# Designing a minibinder against a DUF1273 protein, one side chain at a time

A methionine sits on one of the target's helices, with leucines nearby, charged residues around it and a stretch of loop to one side. This is the site our 94-residue minibinder is modelled against, on a DUF1273 family protein from Candidatus Borkfalkia. Every structure and every change in binding here is computed, not measured.

Target sequence: MKCALTGHRVLEKNFSLTALEEKLTEIIESGAGTFYCGMALGFDLACLGILASLKRERPLRLVACVPCADQSARYPYEMRRLYEELLEECDEKIVLHEHYEEGCMFERNRRMVDECDLVFAYLYAKRGGTYYTVRYAEKKGKRIIFY

Starting binder: ESEGRRQLRKIKAKVIKKFRGGKPISIDDLIKQLEKILKKVKNEEDKRPVEELLKAARKAKKGKYSPTFLFIFVILYVKNYLKDDDDDDDDDDN

The two are predicted to dock like this:
Amino acid sequence: MKCALTGHRVLEKNFSLTALEEKLTEIIESGAGTFYCGMALGFDLACLGILASLKRERPLRLVACVPCADQSARYPYEMRRLYEELLEECDEKIVLHEHYEEGCMFERNRRMVDECDLVFAYLYAKRGGTYYTVRYAEKKGKRIIFY
Amino acid sequence: ESEGRRQLRKIKAKVIKKFRGGKPISIDDLIKQLEKILKKVKNEEDKRPVEELLKAARKAKKGKYSPTFLFIFVILYVKNYLKDDDDDDDDDDN
């Protein structure tokens, strides 16, 4: 079973890594063995950091789905360090474009939903790419679990 | 500004210096500083972020989380915790 990760880039004050790990563990125990991550700041990298840890104890496959090869060029310096480390933890890398192109983030999000059986979402505002991705997943009849 | 917010700002600054060529803060040092801050903070609202960071740091000490993941989470979590009082909105999307 394949799970797509989607969530806002800004983590609210009440965000808890403990709660996130518990939820990811529940999803894994329900049968999810493969996770698709868009490598965005915030929820994506938080999930991937926890999944890389859990992978040492469980048979997990991690797939990076990257909108453009230079995605991290615009990330803060410190975040690029984490991005590179976590990208090395992934078993597969799907790269849609060599450089940024208008709409590539939405294209990446649709690709992940299309390839996955369920979506795990961190959605606290009805706007932006996360909201679009959740609406797309609903239209496609995919199961959605909310953080 | 509350004592908790001031202390979290200092921790964030120390961790950022780690990535900018300053003296590296160890996981053990981070834990010790967070424990001291928890004792100083009186406001229950400010205790929660300190406790969350402490849980993450202890997991990293046990080898569960990578040091890079821990220190980046500290920077992001503190930034977001402090920003809600100072910023108008956040319209980032993925």

Each design makes one substitution in the current lead, the best binder so far, and is compared with it.

## Design 1: Phe69 to Leu

Q: What is Phe69 to Leu predicted to do to the strength of the complex?

A: Strengthen it. On the binder's fourth helix, Phe69 lies against target Leu17, Ala46, Gly49 and Leu82. Leucine keeps Gly49 and picks up Ile50, while binder Phe19 gains target Tyr77 and Leu82. Some hydrogen bonds elsewhere go, but a smaller greasy side chain may seat better against this helix. The substitution is carried forward.

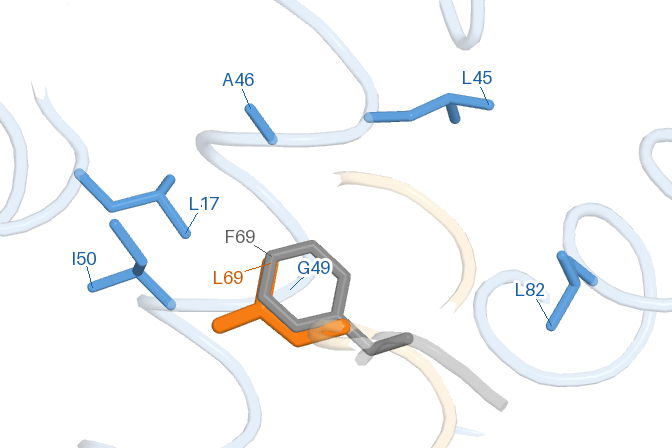
Phe69 to Leu near target Leu17, Gly49 and Ile50, with the old side chain gray, the new one orange and target residues blue. Here and below, any dashes link polar atoms that lie close in one sampled model; the text counts only contacts that most of the models share.

## Design 2: Phe73 to His

Q: Is Phe73 to His a predicted gain or loss for binding?

A: Seemingly a large loss. One turn along the helix, Phe73 nestles among target Leu11, Phe15 and Leu17. Histidine holds only Leu17, and binder Ile72 loses target Met79. The smaller, more polar ring is probably a poor partner for this oily cluster.

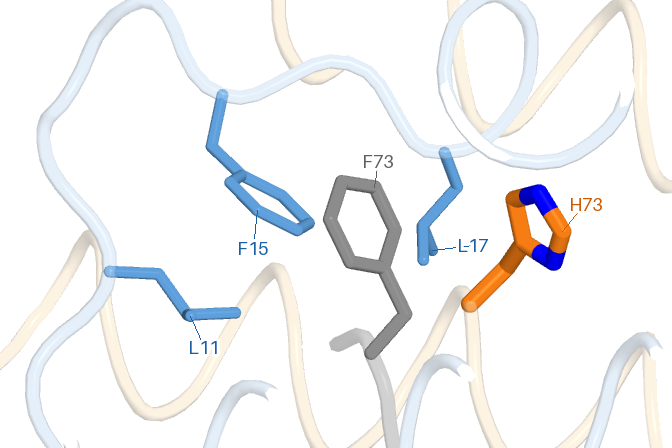
Phe73 to His beside target Leu11, Phe15 and Leu17.

## Design 3: Tyr77 to Gln

Q: Is the interaction likely to be reinforced by binder Tyr77 to Gln?

A: No, it is predicted to stay much as it is. The tyrosine, also on the fourth helix, rests on target Lys13 and hydrogen bonds to its backbone. Glutamine instead touches Leu11 and bonds to the backbone of Glu12. One grip on this loop seems as good as the other, and the lead keeps its tyrosine.

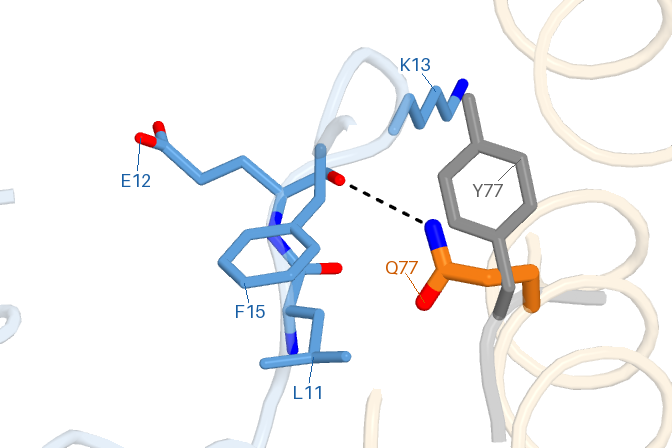
Tyr77 to Gln beside target Leu11, Glu12 and Lys13.

## Design 4: Thr68 to Met

Q: What is the predicted verdict on Thr68 to Met: tighter, looser or the same?

A: Much looser. Near the start of the fourth helix, Thr68 touches target Leu82 and Leu86 and hydrogen bonds to Glu85. Methionine reaches Glu85 and Leu86 but gives up that bond and Leu82. Binder Phe71 also loses target Leu82, and Ile72 loses Met79, so the cost may lie in unsettled neighbours.

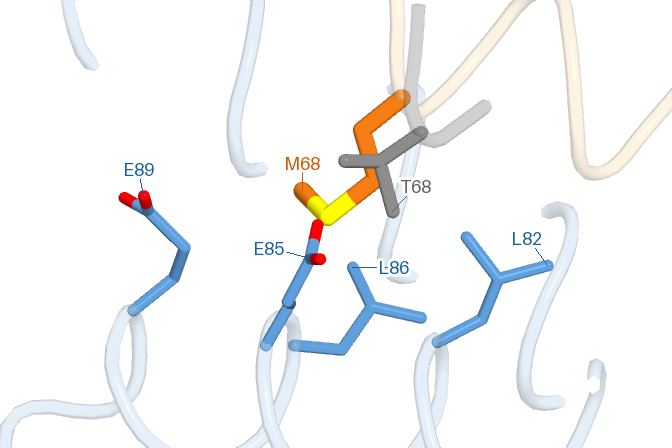
Thr68 to Met beside target Leu82, Glu85 and Leu86.

## Design 5: Gly63 to Tyr

Q: How does the predicted binding come out with Gly63 to Tyr?

A: Severely impaired. Gly63 sits in the loop before the fourth helix, where its backbone hydrogen bonds to target Arg56. With tyrosine, the complex cannot be modelled reliably, so there are no new contacts to read. Glycine permits backbone shapes that other residues resist, and this loop may need one.

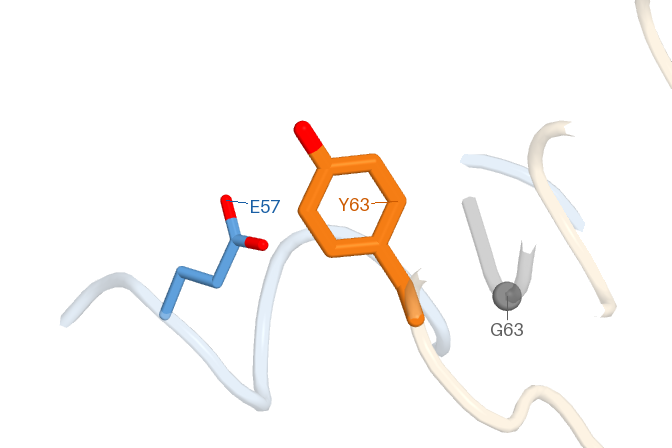
Gly63 to Tyr, with target Glu57 drawn.

## Design 6: Thr68 to Tyr

Q: What should Thr68 to Tyr do to the modelled strength of the complex?

A: Weaken it greatly. Tyrosine leans on target Glu85 but lacks threonine's hydrogen bond to it, and misses both Leu82 and Leu86. As with methionine, binder Ile72 loses target Met79. In this lead, a bigger residue here appears to disturb the packing further along the helix.

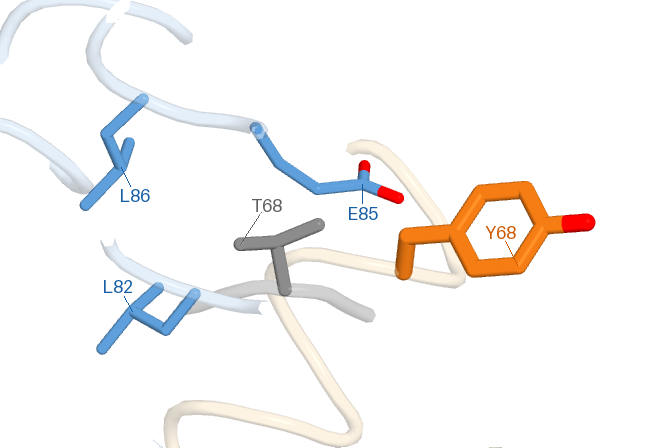
Thr68 to Tyr beside target Leu82, Glu85 and Leu86.

## Design 7: Asn94 to Ala

Q: Would you call Asn94 to Ala a gain or a loss for predicted binding?

A: Neither; it looks like a wash. Asn94 ends the binder's acidic tail, hydrogen bonding to target Thr6, Arg108 and Thr130 and touching Gly129. Alanine trades all this for contact with Phe106. The tail is probably flexible, making its bonds worth less than they look. The lead is unchanged.

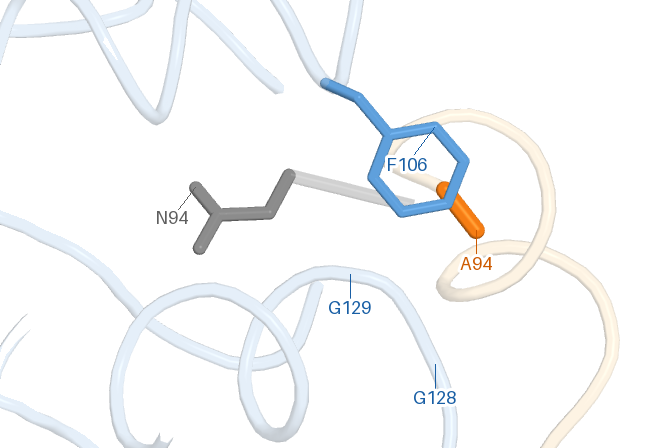
Asn94 to Ala near target Phe106, Gly128 and Gly129, with the old binder laid onto the new pose.

## Design 8: Ile72 to Gly

Q: Is Ile72 to Gly likely to reinforce the interaction?

A: No, it is predicted to undermine it badly. From the middle of the fourth helix, Ile72 fits among target Leu45, Met79, Leu82 and Leu86. Glycine only grazes Met79 and Leu82, and new hydrogen bonds from binder Glu52 and Ser66 do not compensate. The swap probably leaves a hydrophobic cavity and may also loosen the helix.

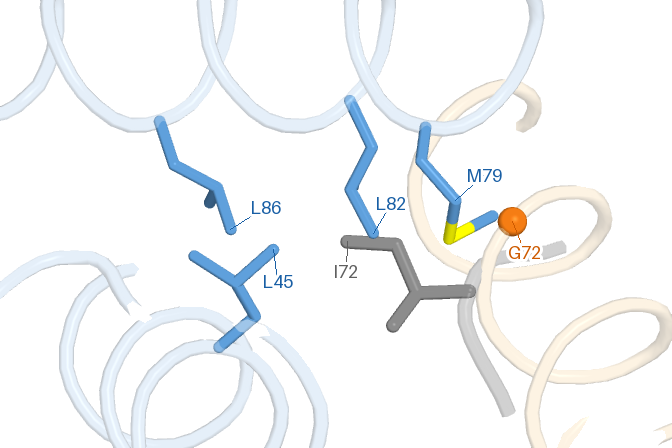
Ile72 to Gly among target Leu45, Met79, Leu82 and Leu86.

## Design 9: Leu69 to Gln

Q: Does Leu69 to Gln make modelled binding tighter, looser or no different?

A: Far looser. Leucine covers target Gly49 and Ile50, whereas glutamine leaves them for Ser53. Binder Phe19 also loses target Tyr77 and Glu78. Taken with the phenylalanine result, this suggests the spot prefers a side chain that is both compact and nonpolar.

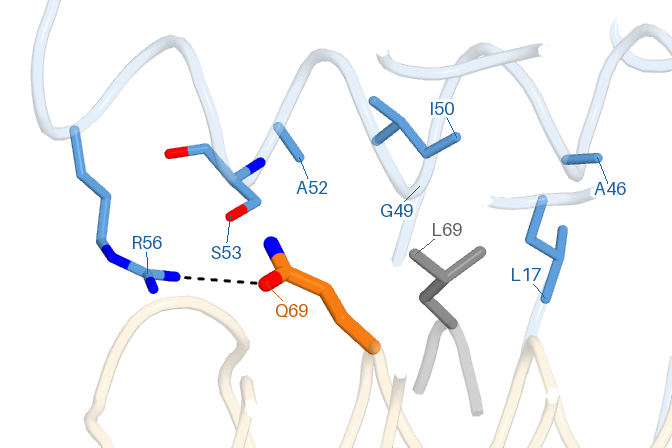
Leu69 to Gln near target Gly49, Ile50 and Ser53.

## Design 10: Asp93 to Leu

Q: How would you characterise the computed outcome of Asp93 to Leu?

A: Binding is essentially unchanged. In the tail, Asp93 only brushes target Arg9, Ala40, Met105, Gly129 and Thr130, and leucine only brushes Met105. Neither is firmly engaged, which probably explains why exchanging charge for grease matters so little. Aspartate stays.

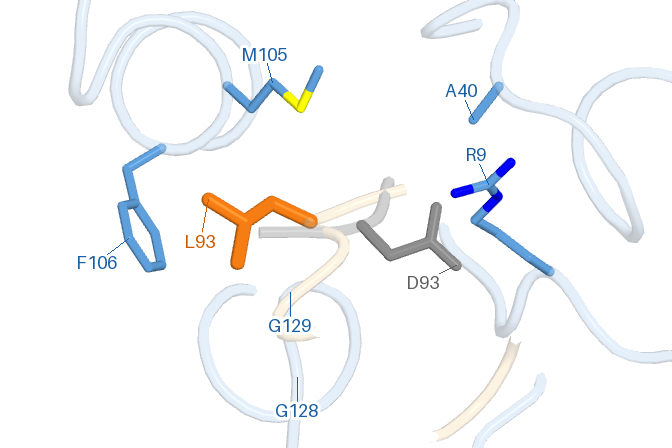
Asp93 to Leu near target Arg9, Ala40, Met105 and Gly129.

## Design 11: Glu52 to Ala

Q: What effect is Glu52 to Ala expected to have on the strength of the complex?

A: Nothing notable. Glu52, on the binder's third helix, rests against target Ser16, while alanine makes no lasting contact. The glutamate's hydrogen bond to Ser16 comes and goes between designs, suggesting a dispensable contact at the rim. The lead keeps Glu52.

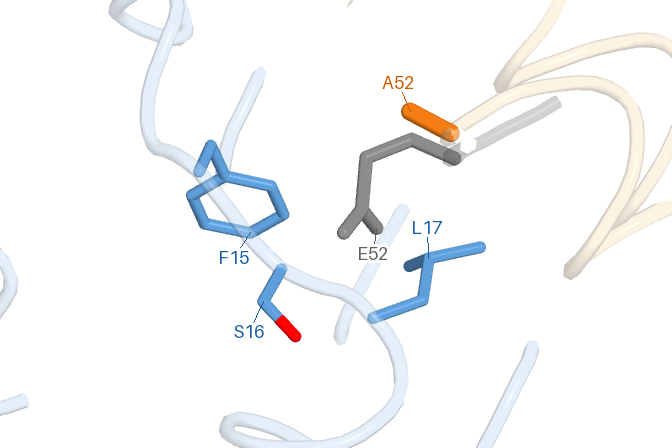
Glu52 to Ala beside target Phe15, Ser16 and Leu17.

## Design 12: Tyr65 to Met

Q: In the prediction, is Tyr65 to Met a gain or a loss?

A: Apparently a heavy loss. From the loop before the fourth helix, Tyr65 lies on target Leu17 and Glu21 and hydrogen bonds to Glu21. Methionine just skims Ser53 and Arg56. The binder shifts position, and its Thr68 loses target Leu82 and Leu86. The ring and hydroxyl together may fix how the binder sits.

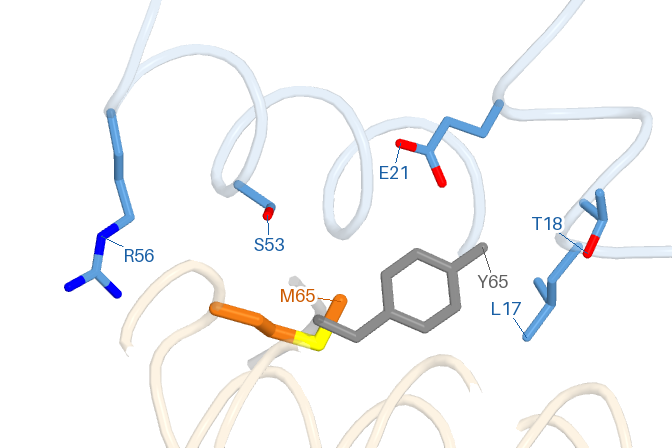
Tyr65 to Met near target Leu17, Glu21, Ser53 and Arg56.

## Design 13: Leu76 to Gln

Q: Is Leu76 to Gln expected to reinforce the interaction?

A: Yes, it is likely reinforced. On the fourth helix, Leu76 touches target Met79. Glutamine keeps that contact and adds a hydrogen bond to the backbone of Gly42. Binder Arg48 also gains a bond to the backbone of target Lys13, and binder Asp89 one to His8. The amide plausibly satisfies a polar group that leucine cannot. This becomes the current lead, with Leu69 and Gln76.

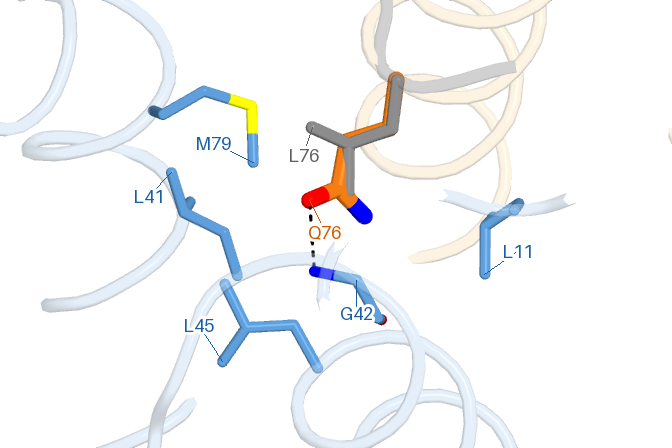
Leu76 to Gln near target Gly42, Leu45 and Met79.

## Design 14: Thr68 to Met

Q: With Gln76 in place, is Thr68 to Met predicted to bind tighter, looser or the same?

A: About the same. Methionine again touches target Glu85 and Leu86 while giving up Leu82 and the hydrogen bond to Glu85, so those losses alone cannot explain design 4. This time binder Ile72 keeps target Met79, perhaps because Gln76 steadies the helix. Threonine stays.

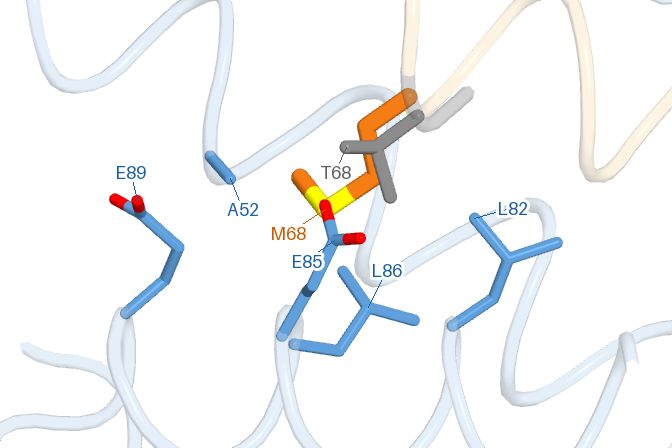
Thr68 to Met in the Gln76 binder, beside target Leu82, Glu85 and Leu86.

## Design 15: Glu52 to Asn

Q: What is the predicted binding outcome of Glu52 to Asn?

A: Impaired binding. In this lead, Glu52 touches and hydrogen bonds to target Ser16. Asparagine bonds to the backbone of Phe15 instead, and binder Arg48 loses its hold on target Lys13 and Asn14. Since alanine is tolerated in the earlier lead, the harm may come from displacing Arg48 more than from losing glutamate.

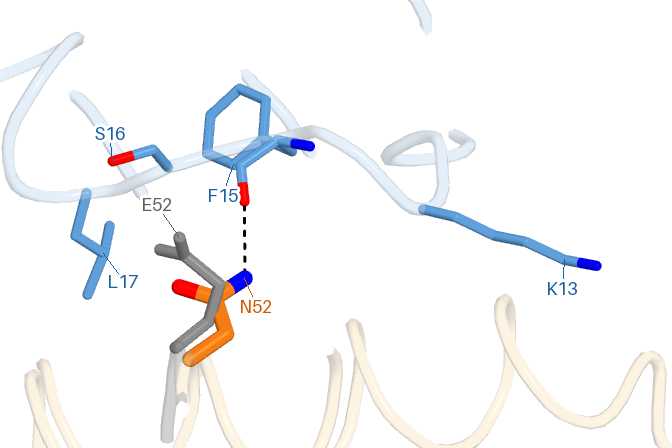
Glu52 to Asn beside target Lys13, Phe15 and Ser16.

## What this target wants

The best design is number 13, which combines Phe69 to Leu with Leu76 to Gln. It is predicted to bind far better than the starting binder, and its interface is modelled with confidence.

Final binder: ESEGRRQLRKIKAKVIKKFRGGKPISIDDLIKQLEKILKKVKNEEDKRPVEELLKAARKAKKGKYSPTLLFIFVIQYVKNYLKDDDDDDDDDDN

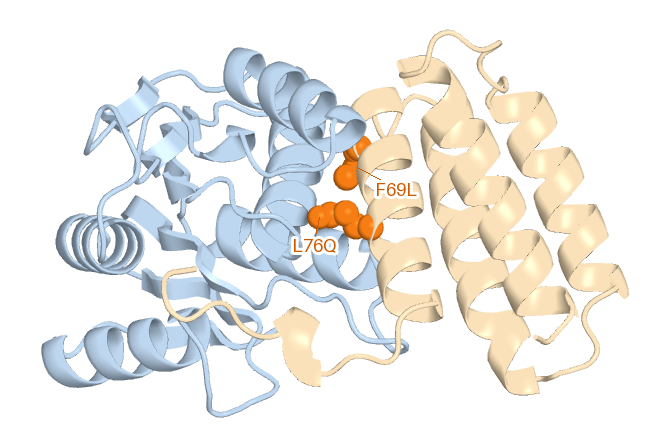
The final complex, with the target pale blue, the binder pale orange and the side chains that differ from the start as orange spheres.

The predictions favor a hydrophobic face on the binder's fourth helix. Ile72 fills the patch around target Met79 and Leu82, Phe73 meets Leu11, Phe15 and Leu17, and a compact leucine at binder position 69 covers target Gly49 and Ile50. Beside this core, they favor polar groups with definite partners: binder Gln76 for the backbone of target Gly42, and binder Tyr65 for target Glu21.

There is more freedom at the edges, where the binder tolerates glutamine at 77, leucine at 93 and alanine at 52 or 94. Threonine is the safest choice at 68, since tyrosine fares badly and methionine is tolerated only alongside Gln76.

The predictions argue against polar replacements at binder positions 69 and 73, stripping the side chain from 72, trading Tyr65 for methionine, putting a bulky ring at Gly63, and asparagine at 52.